Side-chain edits to a minibinder against a probable 4-hydroxybenzoyl CoA thioesterase

A helical phenylalanine, with a loop proline and a tryptophan nearby, marked the binding site on the target, a probable 4-hydroxybenzoyl CoA thioesterase. Every structure and binding outcome here was computed from models of the complex, not measured.

Target sequence: MTAMTAPFVSEVEVRFRHCDPAGIVFYPRYFEMINDFVEEWFDKGMGLPFHALHVDRQIGTPLASVQCDFTAPSRWHEKLRQELAVRRIGGASFGADVRFVGPDGATRLKAALTIVTVNLRTMRSTAIPDDLRQRMQAFLITG

Starting binder, 90 residues: GNSAEDDELLDKIISQAFKGGSKDDYKKAIKEFLKEFKKNVKNMNEEEIEEFLVGFMMKLYKELKKQGVSEEEIYAIFYELGEKVDDILQ

Computed backbone of the complex, before any changes:
Amino acid sequence: MTAMTAPFVSEVEVRFRHCDPAGIVFYPRYFEMINDFVEEWFDKGMGLPFHALHVDRQIGTPLASVQCDFTAPSRWHEKLRQELAVRRIGGASFGADVRFVGPDGATRLKAALTIVTVNLRTMRSTAIPDDLRQRMQAFLITG
Amino acid sequence: GNSAEDDELLDKIISQAFKGGSKDDYKKAIKEFLKEFKKNVKNMNEEEIEEFLVGFMMKLYKELKKQGVSEEEIYAIFYELGEKVDDILQ
């Protein structure tokens, strides 16, 4: 099998620093995990690591919005499957759908992200660079 | 050890640390807890580790609430504790 599938897939282990006193993930820590996963997607999924975009090219990728549904708790030491697919590609923004799935196959969260490309020298939105736009296509939801 | 022995140990750690009535007493509790955790962790399975950690956090939570510490401050303290625990477990 030679074609990459949408979504981009990786794994995160729930660490104790993610947990409340009951050993359950405290919800702001999921946003740290999502941020790390998006960075991993840029690096390993698209070959465009954050330092190359943000520092070398002065192109930022801030979140403009996020909607997140937390659907089941996650416990210390669980390994969560992380999935990301591109929902749409605009001129200067794109949408990504993120899902975390437990070892039991249950969805733990679903997040809809909107990310904007920003020229960090001017702090204004800028068109998605052609190479980033091309690389995102591999993860675009088809259907 | 058994859960009664662990409970007694954890109670002792909390009571000894908070004798002084200082808002920084939680640091003493955490330091002593981590010392005990380091000594015992190699002899524990994952379930025992979770029970020991959760047991301490629940007791510390109750004490910090008694002292009027805000939820935000409590969770910040527990994040830092979690980082130290994660380092020990690696």

The binder faced the target with its third and fourth helices. Each trial was built on and compared with the reference, meaning the best design so far, initially the starting binder.

Trial 1 changed D to L at position 86, in helix 4. D86 had touched target R15 and F16, hydrogen-bonded to the backbone of F16 and R17, and formed a salt bridge with R17. Predicted binding deteriorated sharply. No reliable pose emerged, probably because leucine could supply neither the hydrogen bonds nor the charge.

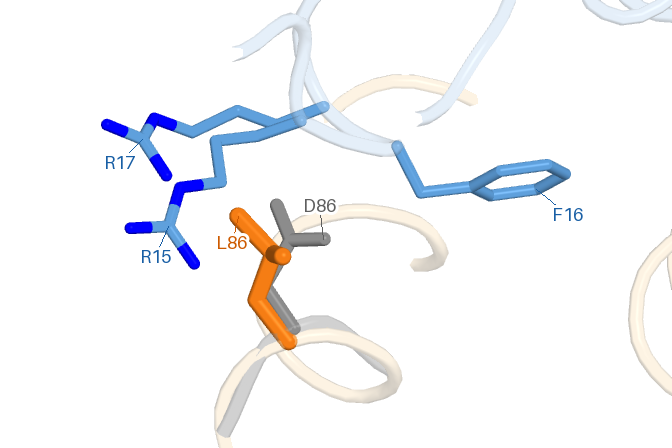
D to L at position 86, overlaid on the earlier pose, with the old side chain gray, the new one orange and target R15, F16 and R17 blue. The close-ups each come from a single predicted structure, whose polar contacts are dashed; some don't hold up in repeat predictions, and the text doesn't count them.

Trial 2 changed E to L at position 50 and M to K at position 58, in helix 3, and Y to D at position 79, in helix 4. E50 had paired with target R75 and touched W76, M58 had met target P21, and Y79 had lain against target R17 and R29. Following these edits, the binder was predicted to bind more weakly. Its placement was uncertain, and no single edit could be blamed.

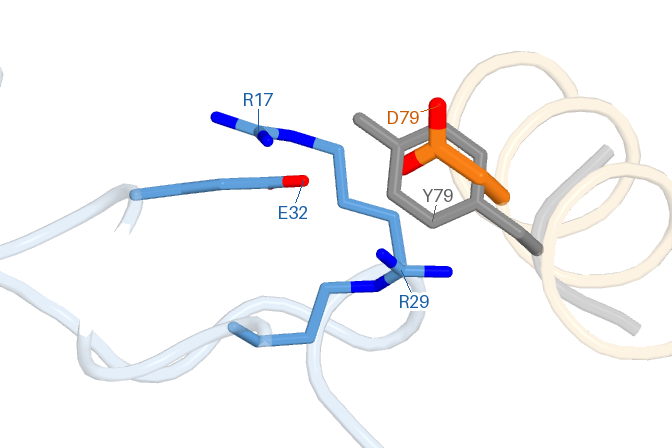
Y to D at position 79, with target R17, R29 and E32.

Trial 3 changed E to I at position 46, I to W at position 49 and V to D at position 85. In helix 3, E46 had hydrogen-bonded to target H77 and I49 had touched target W76, while V85 in helix 4 had met target F16. The computed call: far worse. No dependable complex resulted. Crowding near W76 or a charge beside F16 could have contributed.

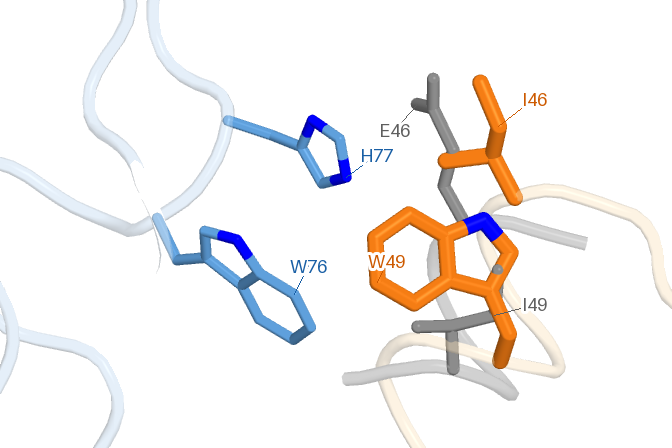
E to I at position 46 and I to W at position 49, with target W76 and H77.

Trial 4 changed E to Y at position 46, E to Q at position 50 and G to Y at position 82. The glutamates had engaged target R75, W76 and H77, while G82 in helix 4 had grazed target F16 and R17. Modelled binding deteriorated greatly. The binder could not be placed with confidence, perhaps because tyrosine needed room that glycine had not.

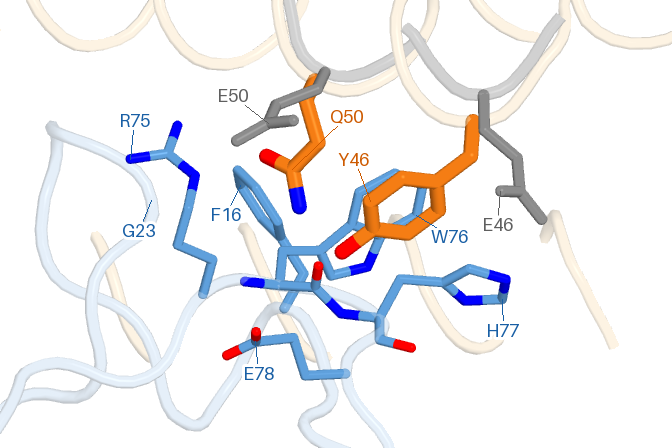
E to Y at position 46 and E to Q at position 50, overlaid on the earlier pose near target R75, W76 and H77.

Trial 5 changed only M to K at position 58, where methionine had rested on target P21. Following this edit, the binder was expected to bind more strongly, and it became the reference. K58 kept the P21 contact, and binder M57 gained one with target D20. Lysine's long carbon chain may have preserved the packing while leaving its charge exposed. This pointed to position 50 or 79 as the trouble in trial 2.

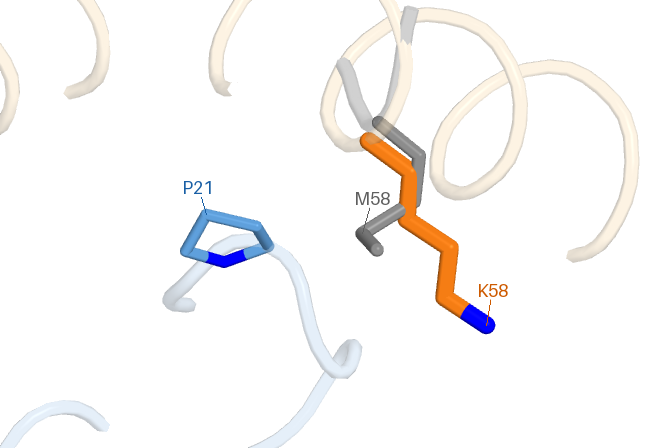
M to K at position 58, with target P21.

Trial 6 changed V to I at position 85, which had contacted target F16. The predicted call: no real difference, so valine stayed. Isoleucine met the same ring, suggesting that an extra methyl group fitted but added little.

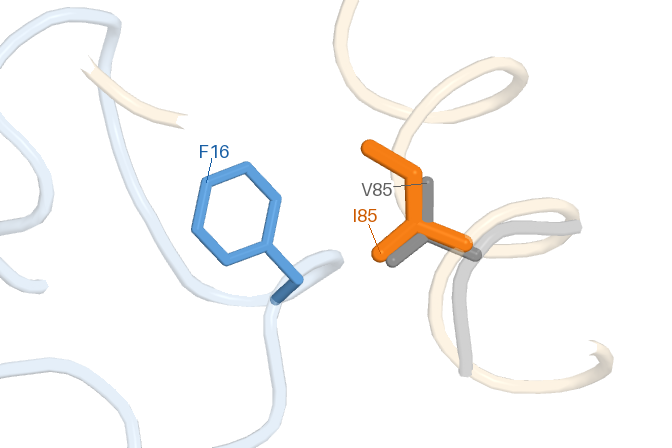
V to I at position 85, with target F16.

Trial 7 changed E to F at position 46, K to W at position 58 and Y to E at position 75. E46 had bonded to target H77, K58 had touched target P21, and Y75 in helix 4 had covered target D20, P21 and F26. Predicted binding deteriorated markedly. F46 touched target W76 and H77 without the hydrogen bond, W58 only brushed P21, E75 retained just F26, and binder M57 lost D20. Poorer packing around the proline was a plausible cause.

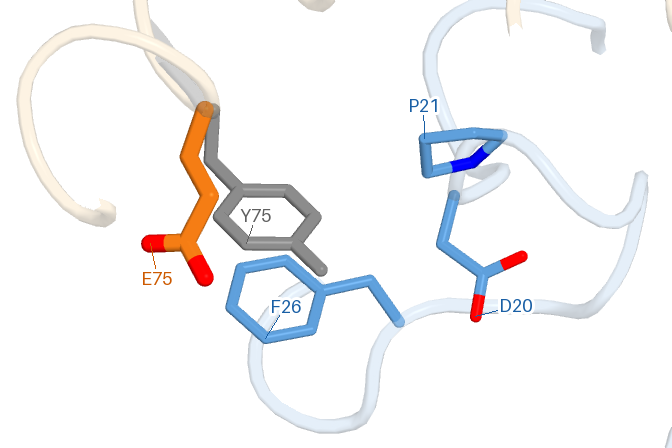
Y to E at position 75, with target D20, P21 and F26.

Trial 8 changed E to V at position 50, M to V at position 57 and G to R at position 82. In this reference E50 had touched target W76, M57 had spanned target F16, D20 and P21, and G82 had skimmed F16 and R17. Afterwards the binder was predicted to bind far more weakly. There was no trustworthy pose, and either lost reach at 57 or added bulk at 82 might have mattered.

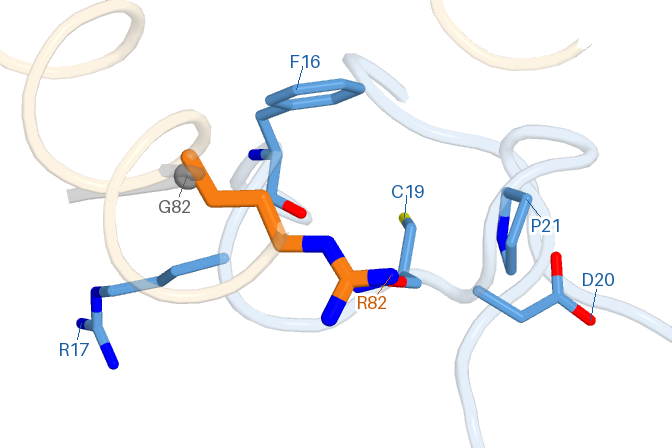
G to R at position 82, with target F16, R17, C19, D20 and P21.

Trial 9 changed only G to F at position 82, where glycine had scarcely met target F16 and R17. The computed call: far worse. As with the tyrosine and arginine variants, no convincing pose emerged. Glycine probably let helix 4 approach the target closely.

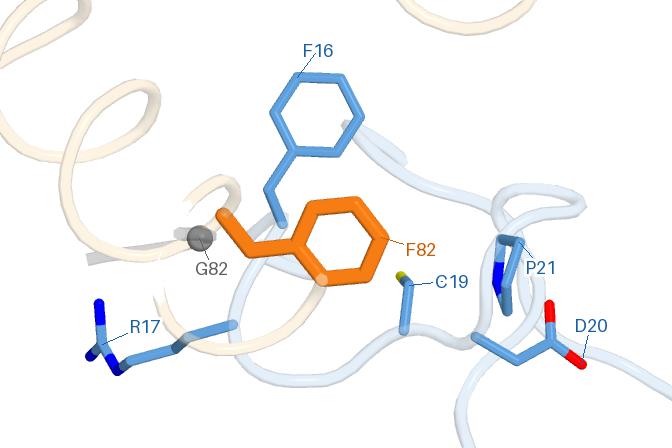
G to F at position 82, with target F16, R17, C19, D20 and P21.

Trial 10 changed E to A at position 50, E to D at position 83 and L to F at position 89. E50 and L89 had touched target W76, and E83 had touched target R17. Modelled binding deteriorated. All three replacements kept those partners, so the contacts did not explain the decline.

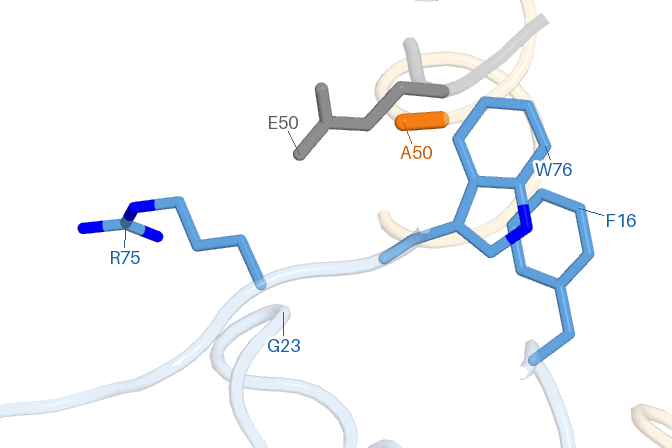
E to A at position 50, with target F16, G23, R75 and W76.

Trial 11 changed E to K at position 50, which had leaned on target W76. Following this edit, the binder was expected to bind more weakly. Lysine still reached W76, but its positive charge may have been unwelcome near target R75.

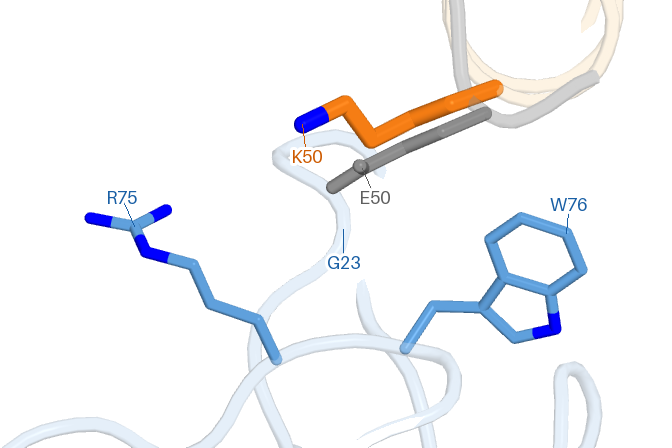
E to K at position 50, with target G23, R75 and W76.

Trial 12 changed L to V at position 53, a helix 3 contact with target F16. The predicted call: far better, making this the reference. V53 still touched F16, binder I49 now reached it too, and binder V54 met target G23, although M57 lost its F16 contact. The shorter side chain may have let the helix settle more snugly around the ring.

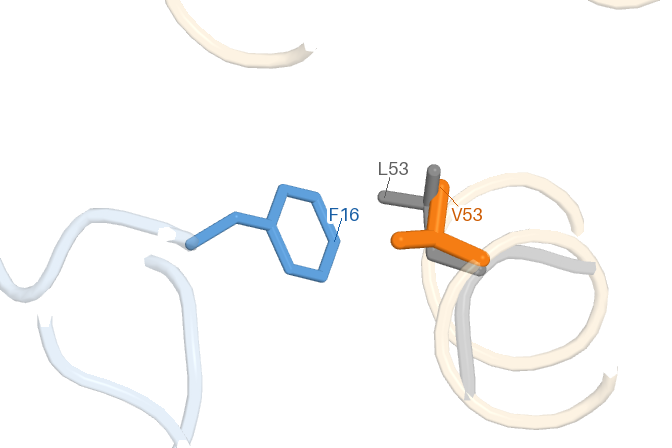
L to V at position 53, with target F16.

Trial 13 changed D to Q at position 86, where aspartate had touched target R15 and F16 and bonded to the backbone of F16 and R17. Computed binding deteriorated. Q86 retained only the R15 contact. A new salt bridge from binder E83 to target R17 apparently could not replace the backbone hydrogen bonds.

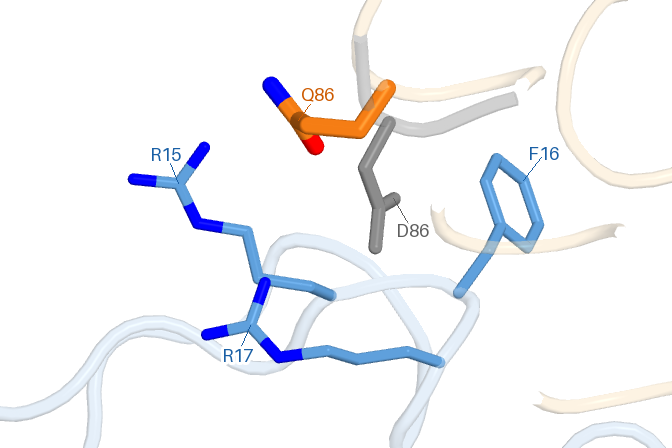
D to Q at position 86, with target R15, F16 and R17.

Trial 14 changed D to R at position 86, replacing the same backbone-binding aspartate. With this edit, the binder was predicted to bind far more weakly. No reliable pose formed. Arginine's side chain cannot accept those hydrogen bonds, and target R15 and R17 probably repelled it.

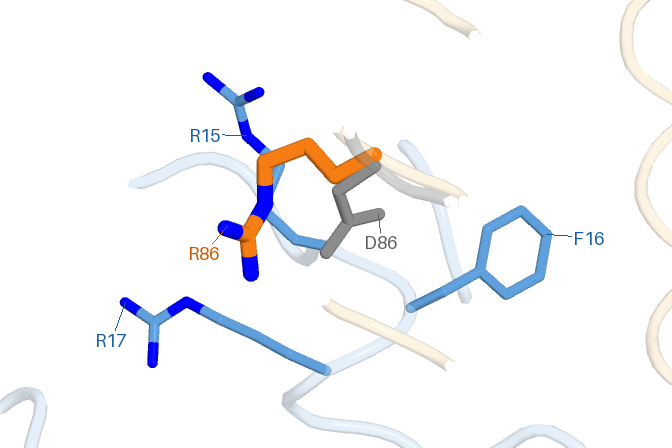
D to R at position 86, overlaid on the earlier pose with target R15, F16 and R17.

Trial 15 changed A to E at position 4, N to R at position 40 and E to K at position 46. A4 and N40, in helices 1 and 2, had made no lasting target contact, while E46 had bonded to target H77. The modelled call: about the same, and the reference stayed. K46 lay against target W76 and H77 without the hydrogen bond, suggesting that bond was dispensable.

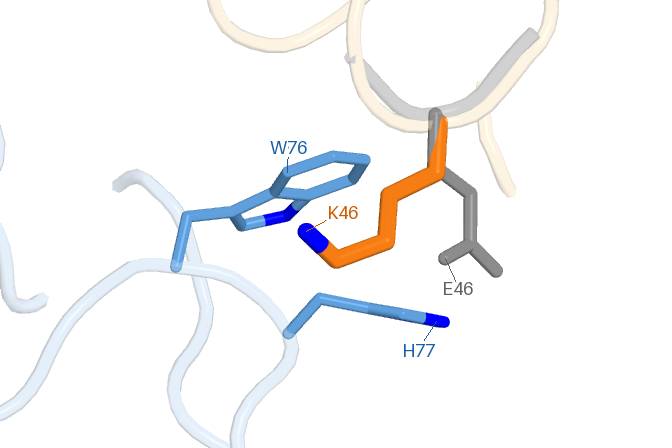
E to K at position 46, with target W76 and H77.

Trial 16 changed L to A at position 10, E to F at position 50 and F to L at position 78. L10 in helix 1 had lacked a steady target contact, E50 had paired with target R75 and touched W76, and F78 in helix 4 had met target P21. Predicted binding improved, and all three edits were kept. A10 remained outside the interface, F50 spread over target G23, R75 and W76, and L78 retained P21. Binder E47 took over the R75 salt bridge, V54 shifted from target G23 to A22, and M57 traded target D20 for F16. Broader packing by F50 may have helped, but no edit was tested alone.

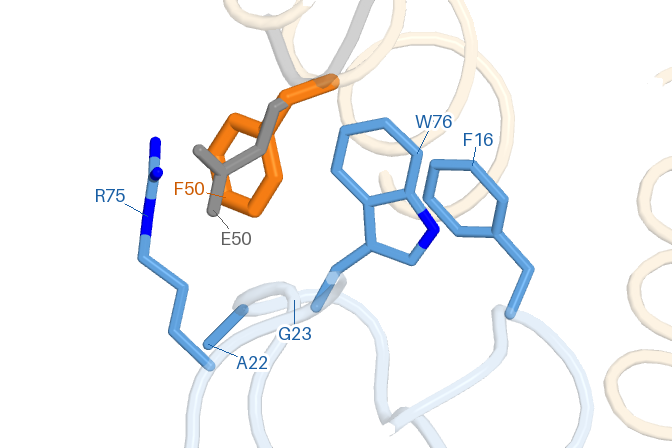
E to F at position 50, with target F16, A22, G23, R75 and W76.

The best design came from trial 16. It carried A10, F50, V53, K58 and L78, and was predicted to bind far better than the start, with a confidently modelled interface.

Final sequence: GNSAEDDELADKIISQAFKGGSKDDYKKAIKEFLKEFKKNVKNMNEEEIFEFVVGFMKKLYKELKKQGVSEEEIYAILYELGEKVDDILQ

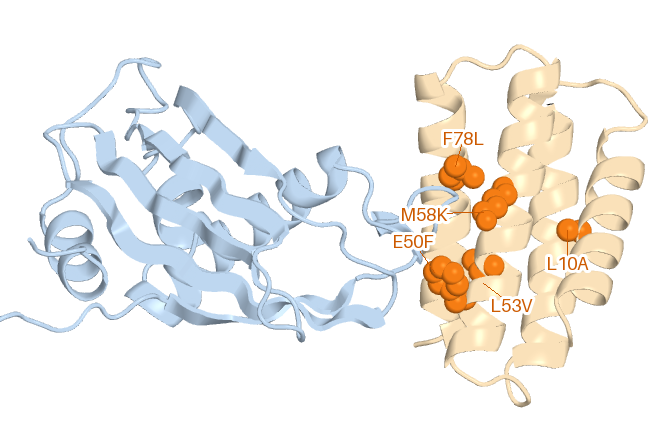
The whole final complex, with the target pale blue, the binder pale orange and side chains that differ from the start as orange spheres.

Against this target, the predictions favored a close fit around F16, with aspartate at binder position 86 to bond to the backbone, glycine at 82, valine rather than leucine at 53, and hydrophobic side chains at 49, 57, 85 and 89. Around target P21 they favored lysine over methionine at 58, alongside binder M57, Y61, Y75 and L78, while Y79 covered target R17 and R29. At target R75 and W76, the preferred design combined an aromatic residue at 50 with an acid at 47. They argued against bulk at 82, replacing the aspartate at 86 and lysine at 50, and less certainly against acids at 75, 79 and 85, which were tried only with other edits.